Researcher: The target is the Prauserella version of SsgA, a protein known from Streptomyces sporulation and cell division, and the binder is a 65-residue miniprotein.

Target sequence: MSVITVEYVAQARRHQQGCEVEDLGSRRVRLSYDPDDPYAVALEVFHTDAWARWVFARSLLVHVPSRGKGLGAVHVCPAPGMPRQRVSIILRTAPGVGFELVLRRAEVDAAVDRFDHVVAIGSESEYIDWETELAALGGGEA

Starting binder: MRARLNLDVSGRGKRPGLPPVDFRDAKEYKSDVHARAMVDKLFEKLSKEYDDVVIKFFIEMVPSQ

Structure prediction before any mutation:
């Protein structure tokens, strides 16, 4: 199994409903891709002495729309103020609380290009044994 | 962390003699991303043979063993 990992230093901000956005300074960030879970990417953020891990759809990074896009705890959008140069990844950590990581768009795109070379975007389905996976469904009572 | 996909699936056969599909199941996957891909693939496969396909689902994040 060949997991590809890229590490960055990203500016971090905390969002709390009803509060000014808080600048948290720089954080070490890893973005990784495991071909055995071909639709997903993992983002890790170093805090104190441990990495916090978030798994989300690779497609969120491929076409970052102007209004942003997200599912569940992860939202990805062009960074305000520098939308062509920066990408914001916002991680919902609690109700009304978000943790924003600001990354360089070129670096995110380069990582996605590396992942694309291992499993092409749009070909992820070819890396899953659907016959086996689907056969395991429907054995329960109806 | 793993993702448990919970399903309630129904559909009406397109051809005479093909009985309706109606089942419930729960399965675990590596991630919620994979679980959602399973829903999409299941819908695609069923839509070839069934009309009025409905997949009701929810995903729970559960601890790894």
């Amino acid at each position: 199994m060949s997991v590809i990992t890229v590490e960055y230093v990203a500016q971090a901000r905390r969002h709390q409903q009803g509060c000014e956005v808080e600048d948290l300074g720089s954080r070490r960030v890893r973005l990784s891709y495991d071909p055995d879970d071909p639709y997903a990417v993992a983002l890790e953020v170093f805090h104190t002495d441990a990495w916090a891990r978030w798994v989300f759809a690779r497609s969120l990074l491929v076409h970052v729309p102007s209004r942003g896009k997200g599912l569940g705890a992860v939202h990805v959008c062009p960074a305000p103020g520098m939308p062509r140069q920066r990408v914001s990844i916002i991680l919902r950590t609690a109700p009304g609380v978000g943790f924003e990581l600001v990354l360089r768009r070129a670096e995110v795109d380069a990582a996605v290009d590396r992942f694309d070379h291992v499993v092409a975007i749009g070909s992820e389905s070819e890396y899953i044994d659907w016959e086996t996976e689907l056969a395991a469904l429907g054995g329960g009572e109806a | 962390m793993r993702a448990r996909l919970n399903l309630d699936v129904s559909g009406r056969g397109k051809r005479p003699g093909l009985p309706p599909v109606d089942f419930r199941d729960a399965k675990e996957y590596k991630s919620d991303v994979h679980a959602r891909a399973m829903v999409d693939k299941l819908f695609e496969k069923l839509s070839k043979e069934y009309d009025d396909v409905v997949i009701k689902f929810f995903i729970e994040m559960v601890p790894s063993q």

Where do they meet?

Modeller: The site combines the target's C-terminal helix and tail, around W130 to G138, with a patch including its D37, Y39 and F56. All structures and binding effects here are computed, not measured.

Researcher: What happens to the binder with D to V at position 22 and R to K at position 36?

Modeller: That variant ranks higher and becomes the working design. Position 22, on the second strand, has no lasting target contact with either side chain, while helix position 36 loses its packing against target L71. The contacts don't explain the gain, and neither substitution can be credited alone.

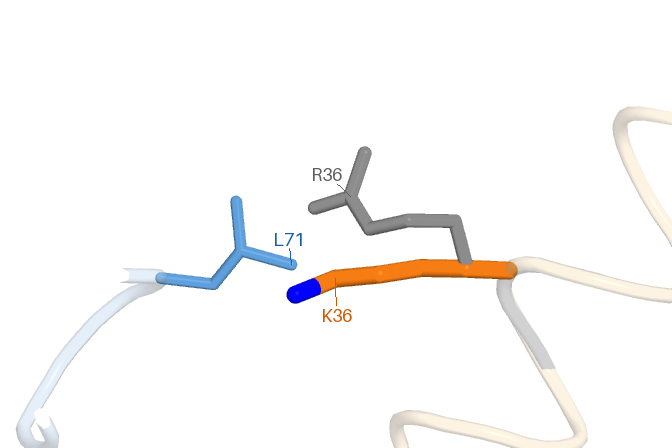
R to K at position 36 near target L71, with the old side chain gray, the new one orange and the target blue. Here and below, any dashes link polar atoms that lie close in one sampled model; the description keeps to bonds found in a majority of the models.

Researcher: And D to F at position 25?

Modeller: It scores far below the working design, and no reliable bound arrangement emerges. The aspartate, on the second strand, lies against target L137 and hydrogen-bonds to the backbone of G138. A phenyl ring cannot make that bond and may be too bulky here.

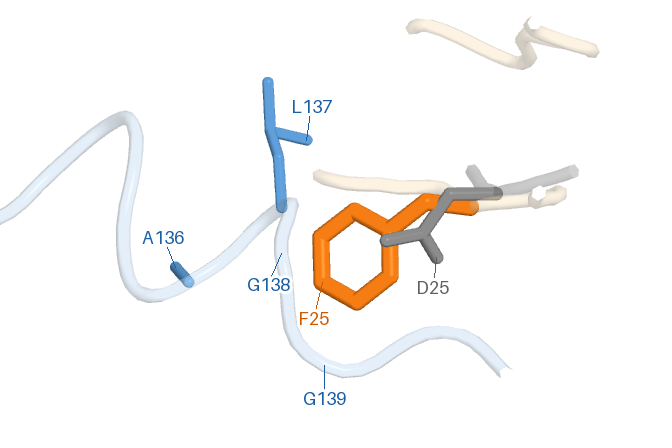
D to F at position 25, beside target A136 to G139.

Researcher: What about D to E at position 25 with L to F at position 46?

Modeller: The pair is expected to hurt. Glutamate still touches target L137 but loses the G138 hydrogen bond, and helix position 46 has no steady contact either way. Binder K27 also loses its packing with target A136, as does binder K30 with target D36. The longer acid may shift the fit, though either substitution could be responsible.

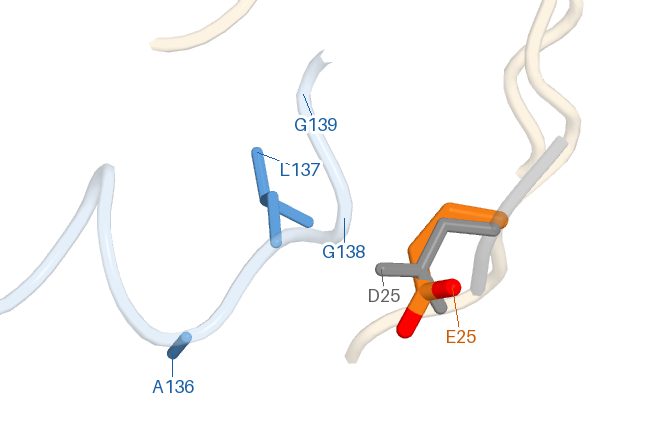
D to E at position 25, beside target A136 to G139.

Researcher: How does A to L at position 37 fare?

Modeller: It gives a better predicted binder and is carried forward. On the binder's helix, alanine touches only target Y39, whereas leucine also reaches W130. Binder K41 gains contact with target L134 too. The larger hydrophobic side chain probably fills space beside the aromatic rings.

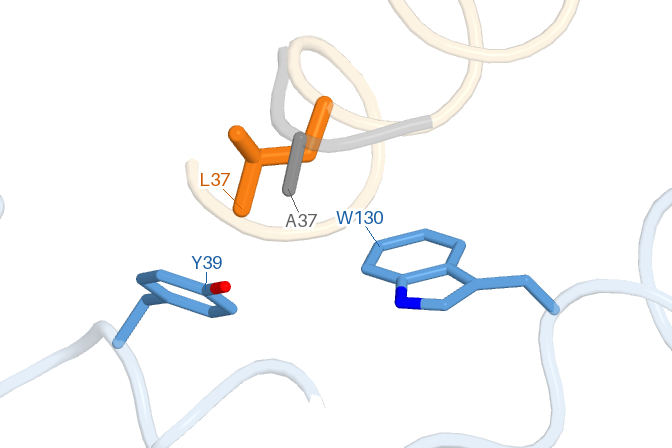
A to L at position 37, with target Y39 and W130.

Researcher: And L to I at position 42?

Modeller: This ranks lower, so leucine stays. From the helix, leucine meets target L134 and L137, but isoleucine keeps only L137. Both are hydrophobic and equal in size, which suggests that branching nearer the backbone fits this surface less well.

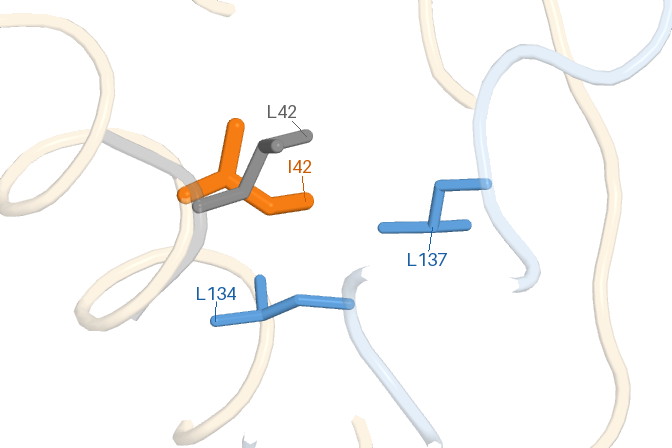
L to I at position 42, with target L134 and L137.

Researcher: What does E to D at position 49 do?

Modeller: It is predicted to be tolerated, ranking about level, and isn't adopted. Neither acid engages the target steadily from this helix position, so shortening the side chain probably matters little.

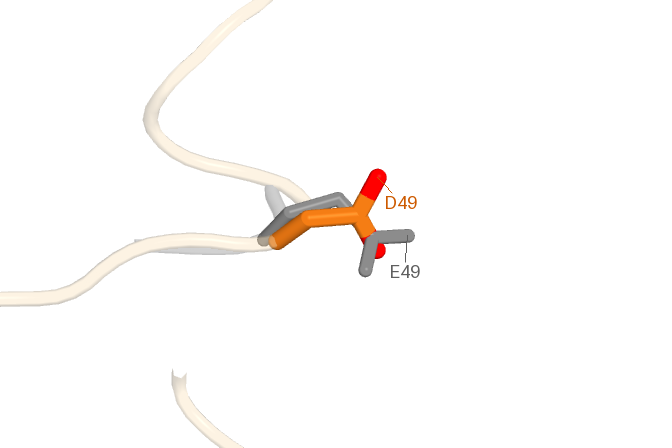
E to D at position 49, with no target residue near enough to draw.

Researcher: And D to N at position 51?

Modeller: The ranking is essentially unchanged, and the working design keeps aspartate. The substitution removes a charge from a loop position that has no lasting target contact before or after.

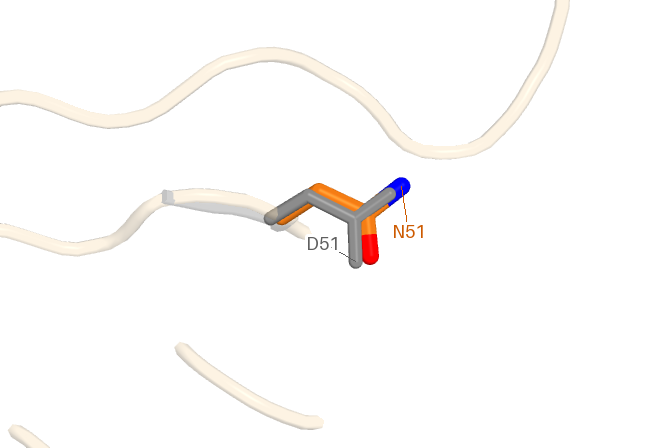
D to N at position 51, with no target residue within drawing range.

Researcher: What about F to R at position 43?

Modeller: That is predicted to be advantageous and joins the working design. An aromatic ring on the helix gives way to a positive charge, but neither residue makes steady contact with the target, so the contacts leave the gain unexplained.

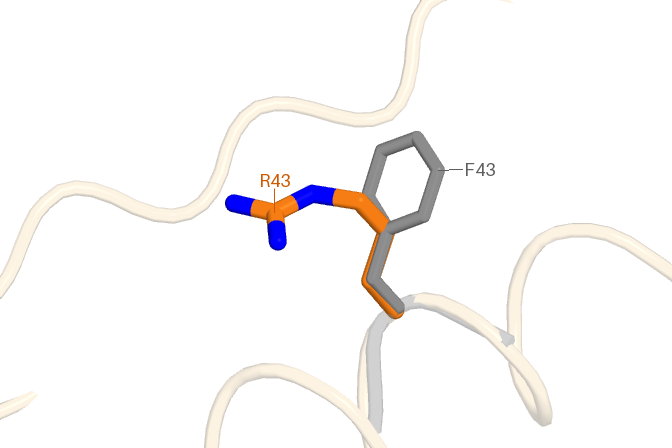
F to R at position 43, with no target residue close enough to show.

Researcher: Suppose we combine S to A at position 31 and M to L at position 38?

Modeller: The variant ranks far lower and cannot be placed confidently on the target. The binder's loop serine hydrogen-bonds to target D37, and its helix methionine rests against target W130, E133, L134 and L137. Losing the hydroxyl could matter, as could replacing a flexible chain with a branched one, but the effects can't be separated.

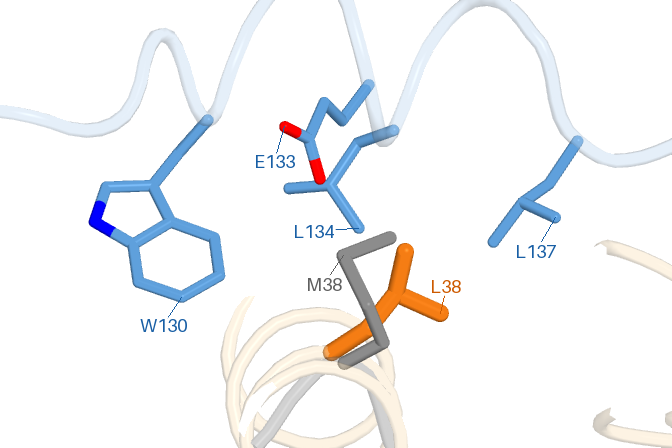
M to L at position 38, overlaid on the earlier design's pose, with target W130, E133, L134 and L137.

Researcher: And F to Y at position 23 with L to M at position 42?

Modeller: Together they make a much poorer predicted binder. On the second strand, phenylalanine touches target L137 and G138, while tyrosine retains only G138. Methionine preserves leucine's contacts with target L134 and L137, and binder D25 gains one with L137. The ring's lost packing is a plausible cause, although methionine may contribute.

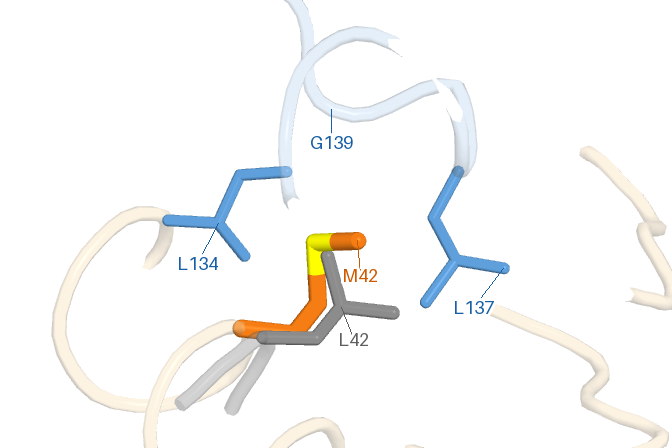
L to M at position 42, with target L134, L137 and G139.

Researcher: What about F to N at position 23 alone?

Modeller: It scores far below the working design. Asparagine keeps target G138 but loses L137. Binder L42 loses that same target leucine, while binder D25 gains packing against target G138. A small polar side chain seems unable to sustain the hydrophobic cluster around target L137.

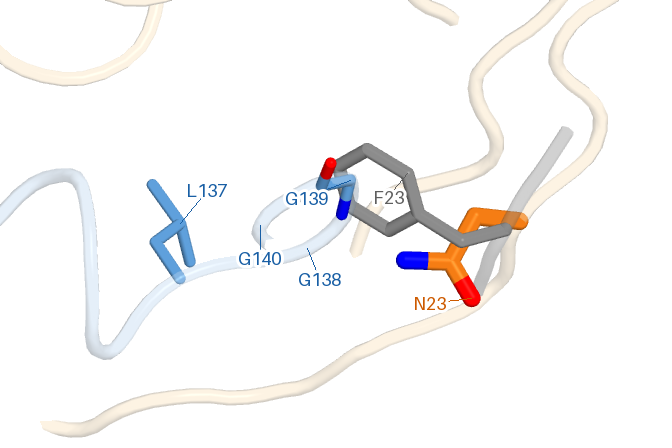
F to N at position 23, beside target L137 to G140.

Researcher: How does Y to R at position 29 do?

Modeller: It is predicted to be severely damaging. The tyrosine, on the second strand, only grazes target E133 and L137, whereas arginine forms a salt bridge with E133. Binder D25 gains target L137, but binder M38 loses target L134. The new charge pair may not make up for disturbed packing nearby.

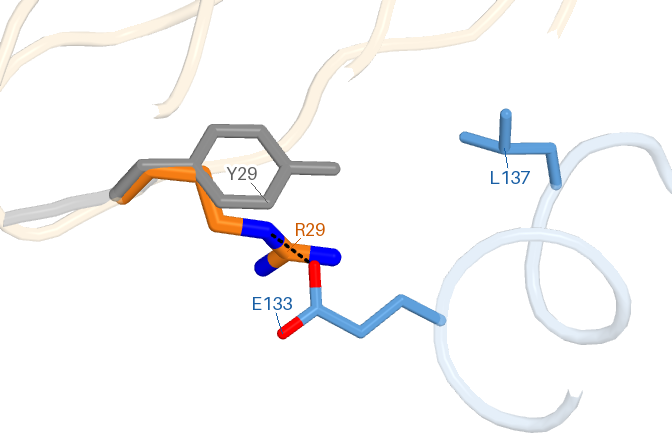
Y to R at position 29, with target E133 and L137.

Researcher: And D to E at position 25 with L to E at position 42?

Modeller: That combination ranks much lower. This time binder E25 keeps the hydrogen bond to target G138 and adds packing with L137, while binder E42 holds target L137 but loses L134. Putting a charge against these leucines is probably costly, though its effect isn't isolated.

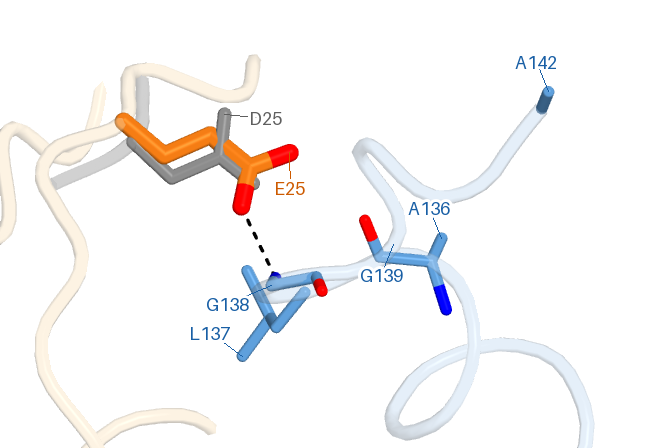
D to E at position 25, with target A136 to G139 and A142.

Researcher: What comes of R to L at position 24 with L to M at position 37?

Modeller: The result is a poorer predicted binder. On the second strand, arginine brushes target G140 to A142, and its replacement has no steady contact. Methionine keeps target Y39 but loses W130, though binder K30 gains a salt bridge with target D36. This fits the idea that reaching target W130 helps, without ruling out a role for position 24.

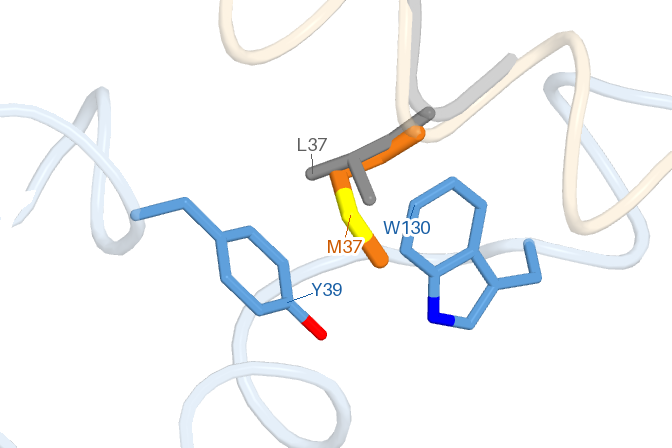
L to M at position 37, with target Y39 and W130.

Researcher: And V to Q at position 33?

Modeller: It is expected to hurt badly, leaving no dependable model of the complex. Valine, on the binder's helix, nestles against target Y39, A40, F56 and A57. Glutamine is presumably too long and polar for that largely hydrophobic patch.

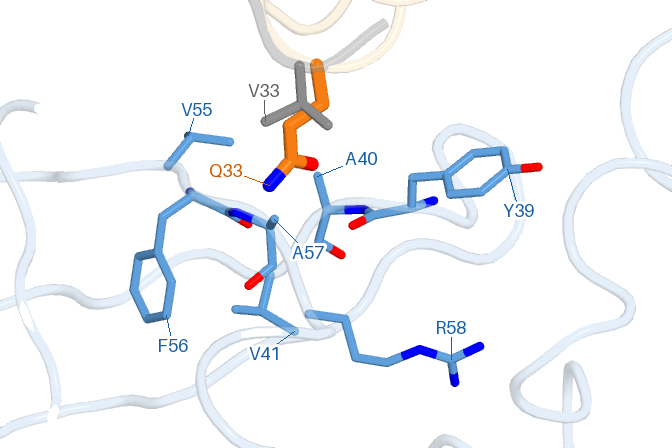
V to Q at position 33, overlaid on the earlier design's pose, with target residues including Y39, A40, F56 and A57.

Researcher: What about M to F at position 38?

Modeller: It ranks far lower, so methionine stays. Phenylalanine touches the same target residues: W130, E133, L134 and L137. Binder D25, K30 and H34 gain contacts with target L137, D36 and W130 respectively, while binder K41 loses target L134. These shifts hardly explain so large a drop, but the rigid ring may fit less comfortably.

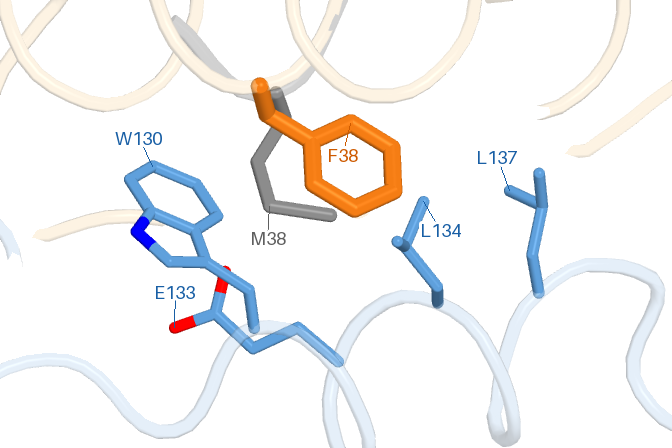
M to F at position 38, with target W130, E133, L134 and L137.

Researcher: Which design comes out best overall?

Modeller: The one carrying D to V at position 22, R to K at position 36, A to L at position 37 and F to R at position 43. It scores far above the start, with a confidently predicted interface.

Its sequence is: MRARLNLDVSGRGKRPGLPPVVFRDAKEYKSDVHAKLMVDKLREKLSKEYDDVVIKFFIEMVPSQ

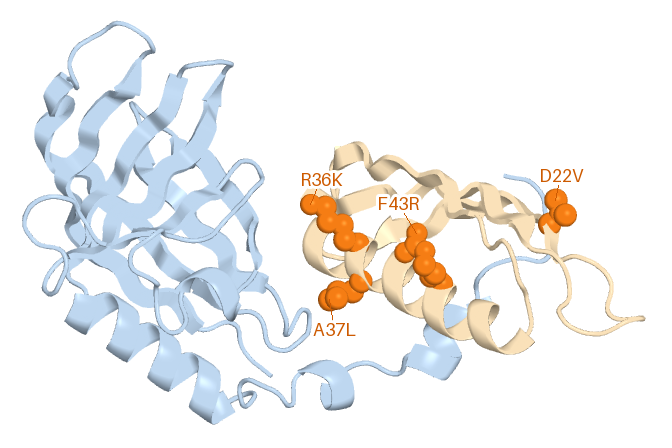
The final complex, with the target pale blue, the binder pale orange and side chains that differ from the start as orange spheres.

Researcher: So what does this target want from a binder?

Modeller: The predictions favor closely fitted hydrophobic side chains. On the binder's helix, that means compact V33 for the patch around target Y39 and F56, L37 reaching target Y39 and W130, flexible M38 along the target helix, and L42 spanning target L134 and L137. On the second strand, they favor aromatic F23 and Y29 near target L137.

The favored polar contacts are binder D25 to the target's G138 backbone and binder S31 to target D37, though the serine is never changed alone. Binder R43 and the V22 and K36 pair are also preferred, for unclear reasons.

The predictions argue against polar replacements at positions 23 and 33, arginine at 29, phenylalanine at 25 or 38, and isoleucine or probably a charge at 42. They favor preserving the fit around target W130, L134 and L137 over simply adding contacts.